# Engineering a nanobody against a Pedobacter DUF2442 protein

The target is a DUF2442 domain-containing protein from Pedobacter.

Target sequence: MIRFDLQYKGRKLTIDPQENGVYRIMDGEEKIGVIYATIDNGNIGWSTQDELPNDFVKELGSLITEHNDSSS

Starting nanobody, numbered sequentially along the chain: ELQLVESGGGLVQAGGSLTVSCAASGFSLIYYVMGWSRQAPGKERELVAGIGPLGDTSYADTVKGRFTISRDNAKNTLYLQMNSLKPEDTAMYYCARRKPGPRPGTVYEAYWGQGTQVTVSG

In silico complex, binder last:
């Protein structure tokens, strides 16, 4: 439940894990959106209910996965 | 430190039911895709069931309709309810944290426990 920062295309974004298992994406104090991991027919992906570009969600999901592997 | 402890295995008659459990410590299950895998003697480990952070699930075709994955967030524990058990379900059952594999449609699994043996006779 500890928030962390990522670099995305030269921007610092803050990743704020929520109690329900989703990730809130912040740019400073501005909320960009919420993304979460999914499983579908054995495949793992990332999704959002917000209006975010698909490549943004996929790329941030990969960075979060990498962070989770390193910090655990 | 990260730990996954599987329990609840045993000997059961064909057609019977059994629930196995996986207690996690050192991390919260709710942030991860978690799953059960199994390995029978002489076979490769296979994915059985998975559950995502929001409760979405996936099952291998060989267990659909018979097995149910679930979790209890307050207890940080993953479950696999196995019904209508068959001799071919005999295996060591492992829980794991999953992440996307190197190729589309594949997964990596991290195993931190010794597994729990399920033996179906009959």
């Amino acid at each position: 439940m500890i928030r962390f920062d990522l670099q995305y295309k030269g921007r610092k974004l803050t990743i704020d894990p929520q109690e329900n298992g989703v990730y809130r994406i912040m740019d400073g104090e501005e909320k960009i959106g919420v993304i979460y991991a999914t499983i579908d027919n054995g495949n793992i992906g990332w999704s959002t209910q917000d209006e975010l570009p698909n490549d943004f969600v996929k790329e941030l999901g990969s960075l979060i996965t990498e962070h989770n592997d390193s910090s655990s | 430190e990260l730990q996954l402890v599987e329990s609840g295995g045993g000997l059961v008659q064909a057609g019977g039911s059994l629930t196995v459990s996986c207690a996690a410590s050192g991390f919260s299950l709710i942030y991860y895709v978690m799953g059960w895998s199994r390995q029978a003697p002489g076979k490769e480990r296979e994915l059985v069931a998975g559950i995502g952070p929001l409760g979405d699930t996936s099952y291998a075709d060989t267990v659909k309709g018979r097995f149910t994955i679930s979790r209890d967030n307050a207890k940080n524990t993953l479950y696999l309810q196995m019904n209508s058990l068959k001799p071919e379900d005999t295996a060591m059952y492992y829980c794991a944290r999953r992440k996307p594999g190197p190729r589309p449609g594949t997964v990596y699994e991290a195993y931190w426990g010794q597994g729990t043996q399920v033996t179906v006779s009959g």

All structures and binding effects here are computed rather than measured.

## Mutant 1: Y31M

Tyr31, in the binder's CDR1, lies against target Met1, Pro17, Gln18, Gly21 and Tyr23 and hydrogen-bonds to the Gln18 backbone. With Y31M in place, predicted binding falls sharply below that of the start.

No reliable bound structure emerges. In this background, a flexible methionine may be a poor substitute for a broad, rigid ring.

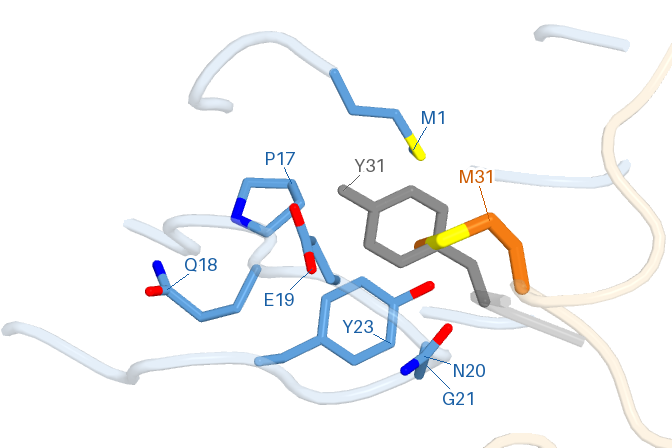
Y31M, with the old side chain in gray, the new one in orange, and target residues including Pro17, Gln18 and Tyr23 in blue. Dashes in these pictures mark polar contacts in a single prediction; the description keeps to bonds found in a majority of the models.

## Mutant 2: V33M

Val33 in CDR1 rests on target Ile39 and Ile44. The predicted effect of V33M is that binding gets much weaker.

The new contacts are uncertain, but the longer side chain may not fit against the two isoleucines.

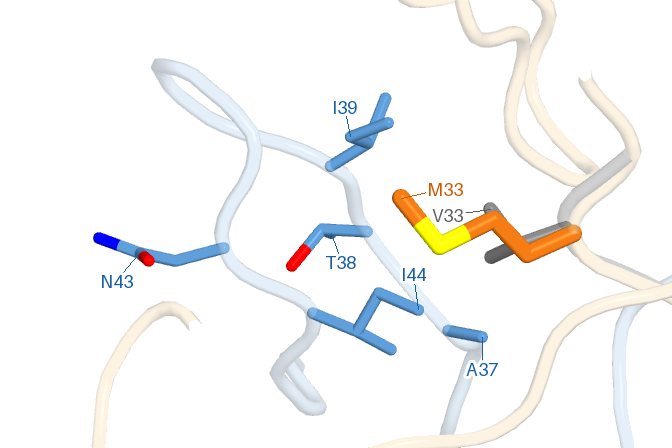
V33M, overlaid on the earlier pose near target Ile39 and Ile44.

## Mutant 3: G105S

Gly105 in CDR3 only grazes target Asn43. If G105S is made, the binder is predicted to bind the target far worse.

The mutant cannot be placed with confidence, and so slight a contact explains little. The loop may need a backbone shape that glycine adopts most easily.

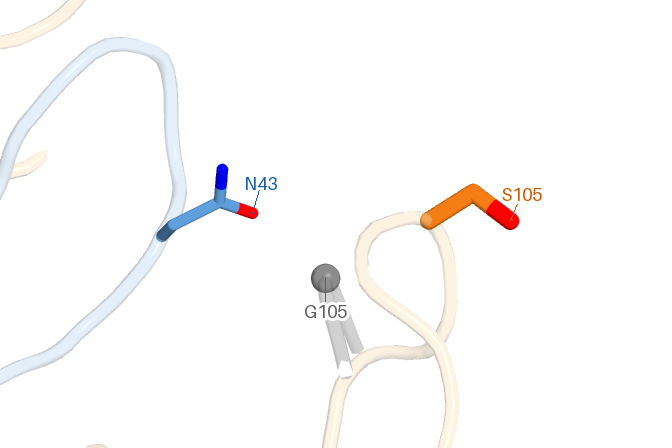
G105S, overlaid on the earlier pose beside target Asn43.

## Mutant 4: P53F

Pro53 in CDR2 sits against target Gly21 and Ala37. If P53F is tested, it should come out far behind the best design so far.

Its binding geometry is unresolved. Glycine and alanine allow a close approach to the target backbone, probably leaving too little room for a phenyl ring.

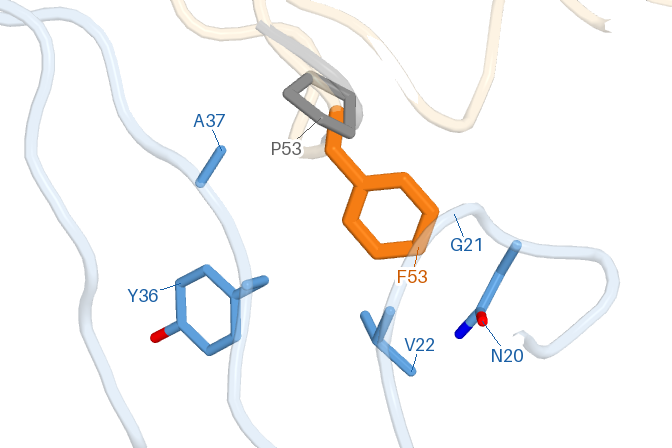
P53F, overlaid on the earlier pose near target Gly21 and Ala37.

## Mutant 5: P100Q

Pro100 in CDR3 contacts target Ile44. The predicted outcome of P100Q is a less stable complex.

There is no dependable structure to inspect, but polar, flexible glutamine plausibly sacrifices both a nonpolar contact and some loop rigidity.

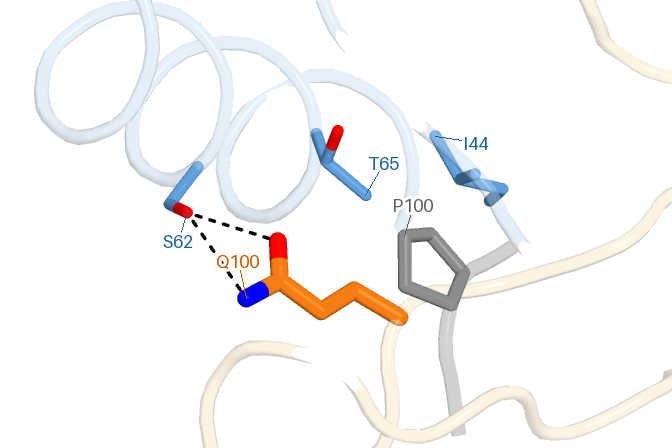
P100Q near target Ile44, Ser62 and Thr65.

## Mutant 6: I30Q+D56L

Ile30 in CDR1 touches target Glu19, while Asp56 in CDR2 leans on target Ile39 and hydrogen-bonds to its backbone. With I30Q+D56L in place, computed binding falls steeply.

The resulting contacts are unclear. Leucine's side chain cannot form hydrogen bonds, but either edit could be responsible.

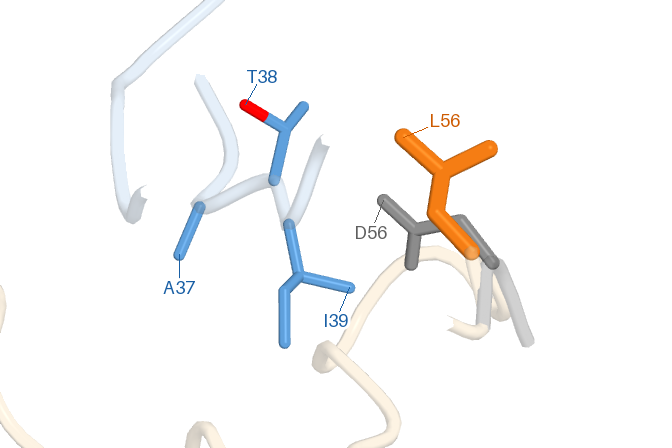
D56L, overlaid on the earlier pose near target Ala37, Thr38 and Ile39.

## Mutant 7: V33T+G105Y

Binder Val33 meets target Ile39 and Ile44, and binder Gly105 brushes Asn43. V33T+G105Y is predicted to give much weaker binding.

No trustworthy pose results. Threonine would bring a hydroxyl to a hydrophobic patch and tyrosine would add bulk to the loop; their effects cannot be separated.

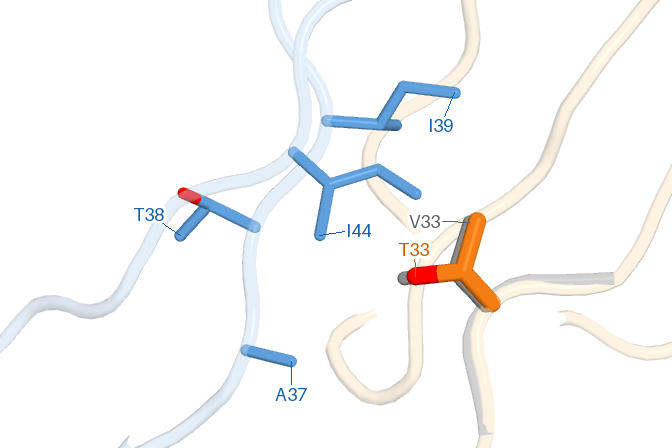
V33T, overlaid on the earlier pose near target Ile39 and Ile44.

## Mutant 8: I51L

Ile51 in CDR2 makes only marginal contact with target Ile39. If I51L is made, the binder is expected to bind much worse.

The pose is uncertain, and the original contact does not explain the loss. Moving the side-chain branch may disturb the packing that supports CDR2.

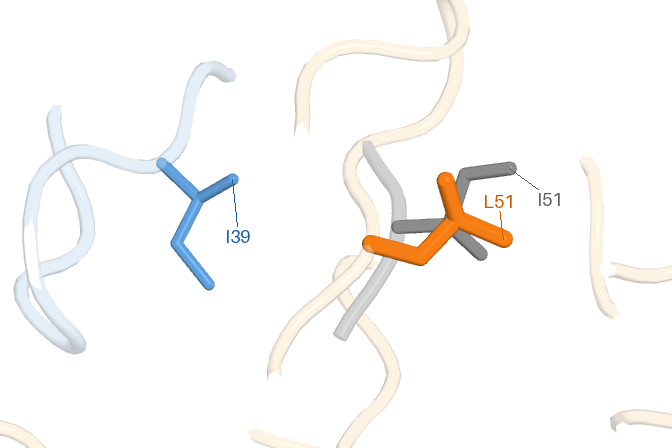
I51L beside target Ile39.

## Mutant 9: Y31G

Binder Tyr31 spans target Met1, Pro17, Gln18, Gly21 and Tyr23. If Y31G is tested, it should finish far behind the best design so far.

No convincing complex is obtained. Glycine has no side chain to cover this patch, and it may also loosen CDR1.

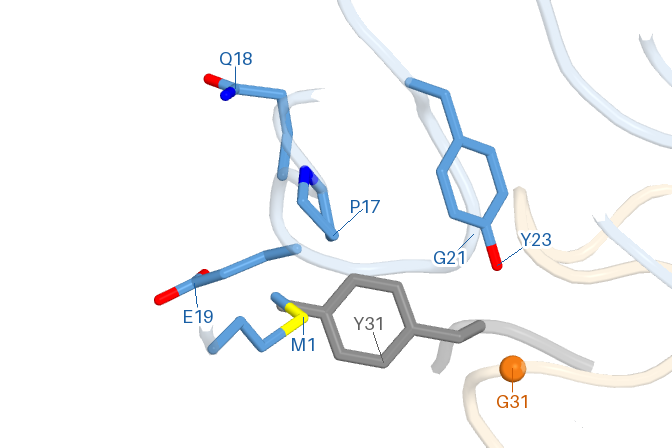
Y31G near target Met1, Pro17, Gln18 and Tyr23.

## Mutant 10: I30S+K99R

Binder Ile30 contacts target Glu19. Lys99 in CDR3 lies against Thr65 and forms a salt bridge with Asp69, both in a target helix. The computed outcome of I30S+K99R is a strongly destabilized complex.

One edit shrinks a hydrophobic side chain and the other preserves a positive charge. The bound arrangement is unresolved, and this pair alone cannot show which matters.

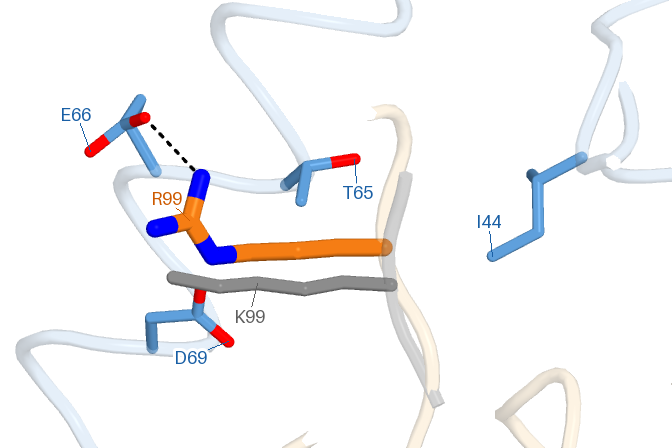
K99R near target Thr65, Glu66 and Asp69.

## Mutant 11: D56N+K99Y

Binder Asp56 hydrogen-bonds to the target's Ile39 backbone, and binder Lys99 pairs with Asp69. With D56N+K99Y in place, predicted binding falls.

The new contacts cannot be trusted. Tyrosine cannot keep the salt bridge, though neutralizing Asp56 may also contribute. The start remains the best design so far.

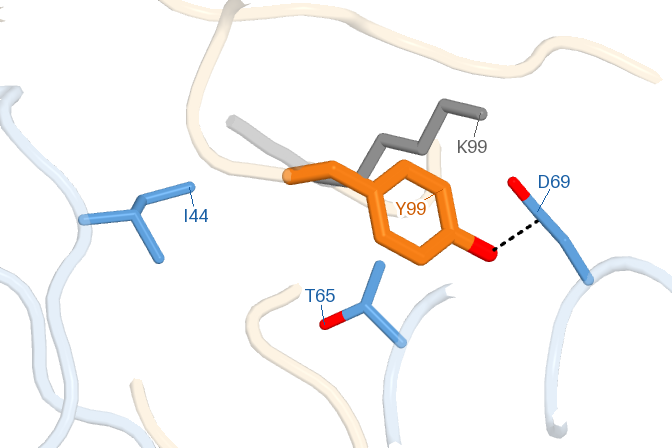
K99Y near target Ile44, Thr65 and Asp69.

## Mutant 12: K99R

Binder Lys99, the partner of target Thr65 and Asp69, now changes alone. The expected effect of K99R is that binding gets much stronger, and the edit is carried forward.

Arg99 keeps both the Thr65 contact and the salt bridge. Its longer reach and broad guanidinium group may engage the carboxylate with better geometry. This also implicates I30S in mutant 10, since that edit is the only difference between the two.

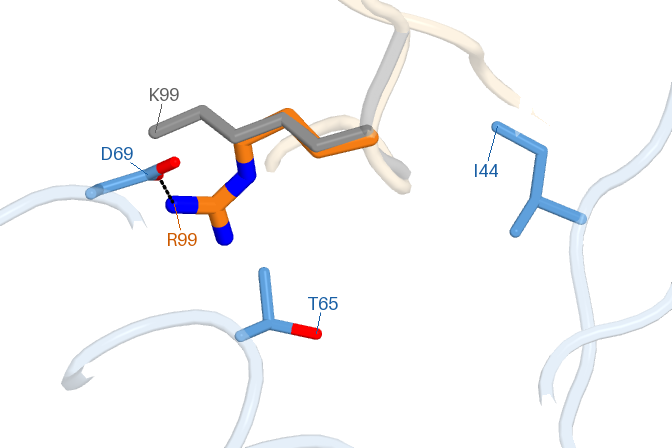
K99R near target Ile44, Thr65 and Asp69.

## Mutant 13: R98L

Arg98 in CDR3 lightly touches target Ile39 and Ile44. If R98L is made on top of K99R, the binder is predicted to bind better, so both edits are kept.

Leu98 only grazes Ile44, and binder Asp56 loses its packing against Ile39, so added contact does not explain the gain. Removing a charge beside a hydrophobic patch may make that surface easier to bury.

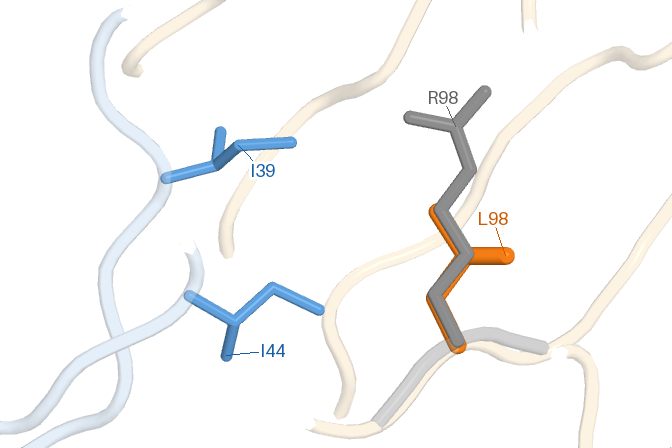
R98L near target Ile39 and Ile44.

## Mutant 14: R97A

In the best design so far, Arg97 in CDR3 hydrogen-bonds to the backbone of target Asn68. If R97A is tested, it should come out far behind that design.

Ala97 makes no lasting target contact. Binder Leu98 settles against Ile44, but binder Tyr31 and Tyr32 lose packing against Gln18 and Met1, respectively. Arginine probably anchors the binder to the helix and may help position CDR1.

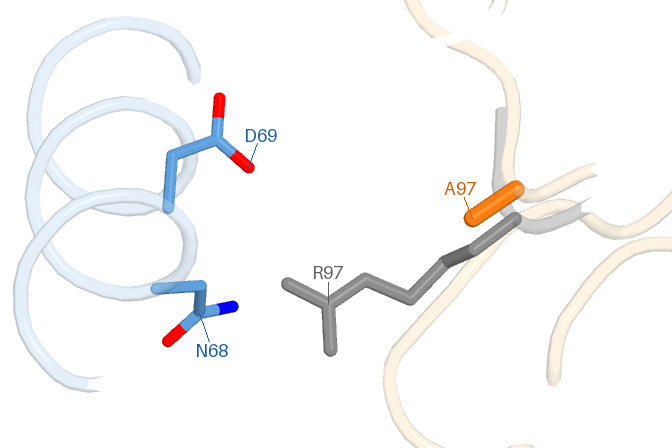
R97A near target Asn68 and Asp69.

## Mutant 15: Y31F

Binder Tyr31 still covers its target patch and hydrogen-bonds to the Gln18 backbone. The predicted outcome of Y31F is a complex of about the same stability, and the edit is not kept.

Phe31 retains Met1, Pro17, Gly21 and Tyr23 but loses Gln18. Elsewhere, binder Arg97 gains a salt bridge to Asp69 and binder Ile30 leaves Glu19. The hydroxyl appears dispensable, although the new salt bridge could mask a cost.

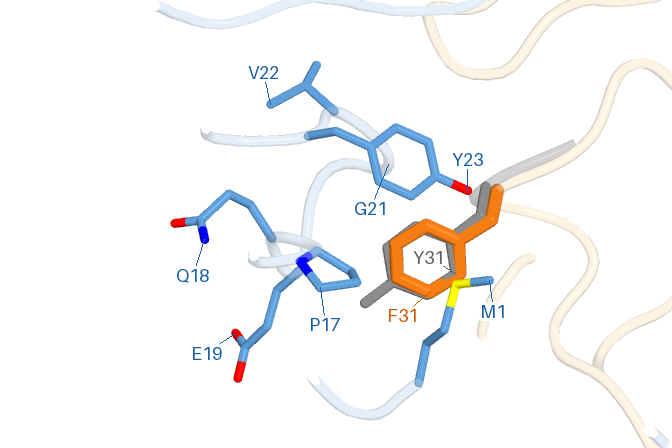
Y31F near target Met1, Pro17, Gln18 and Tyr23.

## Mutant 16: Y32D+G105D

Tyr32 in CDR1 rests against target Met1 and Asn68, while binder Gly105 skims Gly42 and Asn43. With Y32D+G105D in place, modelled binding falls.

Asp32 has no stable target contact, whereas Asp105 meets Asn43. Binder Val33 adds contacts with Ala37 and Thr38, and binder Arg97 pairs with Asp69. Losing the ring, losing glycine's flexibility, or both may outweigh these additions.

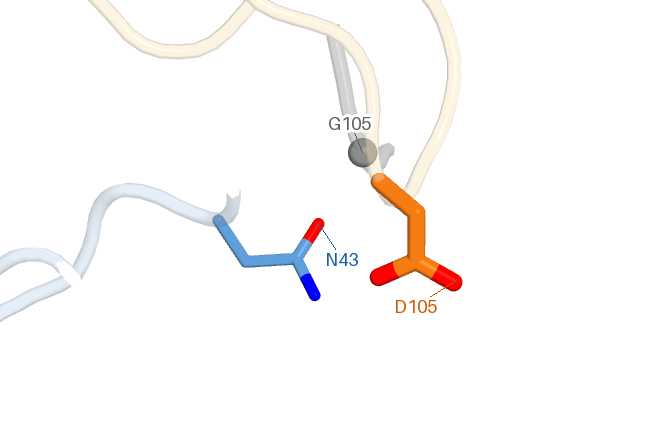
G105D beside target Asn43.

## Mutant 17: Y31M+Y32F

Binder Tyr31 covers the target patch around Pro17, and its neighbor Tyr32 touches Met1 and Asn68. Y31M+Y32F is predicted to give stronger binding, and both edits join R98L+K99R.

Met31 keeps Met1, Pro17, Gly21 and Tyr23 but gives up Gln18, while Phe32 keeps both partners. Binder Ile30 shifts from Glu19 to Asn20, binder Arg97 gains a hydrogen bond to Ser72, and binder Leu54 loses Val22.

The less polar pair may let CDR1 settle more favorably. Y31M alone fares badly in the starting design, so its effect seems to depend on Phe32, the CDR3 edits, or both. Neither new edit can take sole credit.

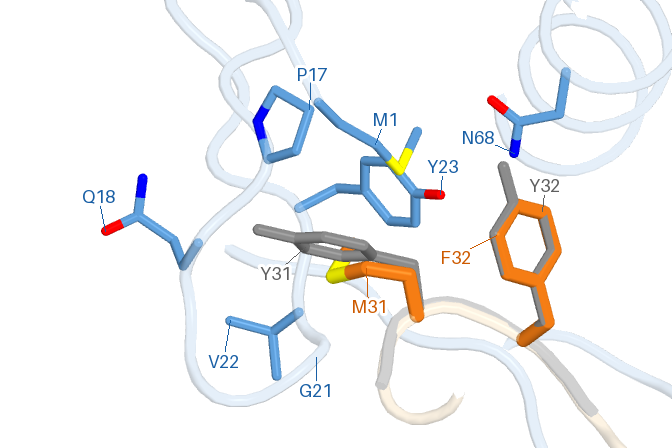
Y31M+Y32F near target Met1, Pro17, Tyr23 and Asn68.

## Mutant 18: D56V+R97N

Binder Asp56 hydrogen-bonds to the target's Ile39 backbone, and binder Arg97 to Ser72 and the Asn68 backbone. If D56V+R97N is made, the binder is expected to bind far worse than the best design so far.

Val56 scarcely reaches Ile39, Asn97 has no persistent target contact, and binder Tyr111 loses its packing and hydrogen bond with Ser72. The lost hydrogen bonds probably explain the decline, though each edit's share is unknown.

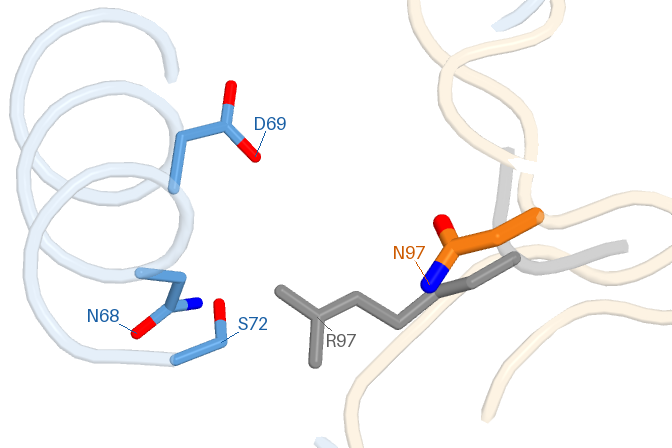
R97N near target Asn68, Asp69 and Ser72.

## What this target wants from a binder

The best design overall is mutant 17, Y31M+Y32F+R98L+K99R. It is predicted to bind far better than the start, with a confidently modelled interface.

Final sequence: ELQLVESGGGLVQAGGSLTVSCAASGFSLIMFVMGWSRQAPGKERELVAGIGPLGDTSYADTVKGRFTISRDNAKNTLYLQMNSLKPEDTAMYYCARLRPGPRPGTVYEAYWGQGTQVTVSG

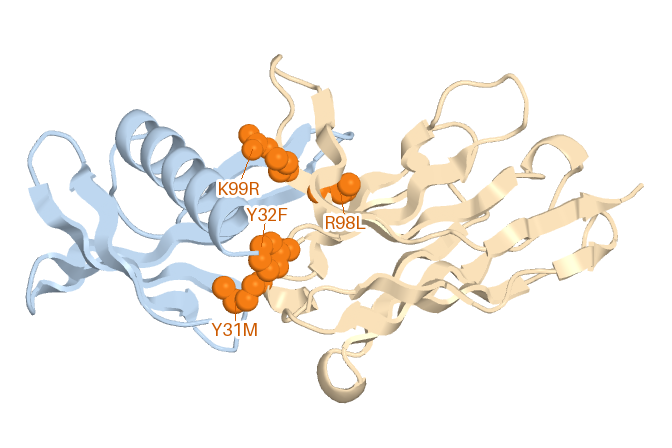
The final complex, with the target in pale blue, the binder in pale orange, and side chains that differ from the start as orange spheres.

Along the target's C-terminal helix and tail, the predictions favor long, positively charged hydrogen-bond donors. Binder Arg99 pairs with Asp69, and binder Arg97 reaches the Asn68 backbone and Ser72, which binder Tyr111 also holds.

Around target Ile39 and Ile44, they favor compact nonpolar side chains: binder Val33, Pro100 and Val107, with leucine preferred to arginine at 98. Binder Asp56 and Ser58 border this patch with hydrogen bonds to the target backbone.

Across target Met1, Pro17, Gly21 and Tyr23, they favor hydrophobic cover from binder Ile30, Met31 and Phe32, with methionine favored only in this combination. Nearby, binder Pro53 fits against Gly21 and Ala37, and binder Leu54 against Tyr36.

The predictions argue against enlarging binder residue 33 or 53, cutting back the side chain at 30, 31 or 97, and placing glutamine at 100. They also favor keeping Ile51 and Gly105, where even modest edits are costly despite little direct contact with the target.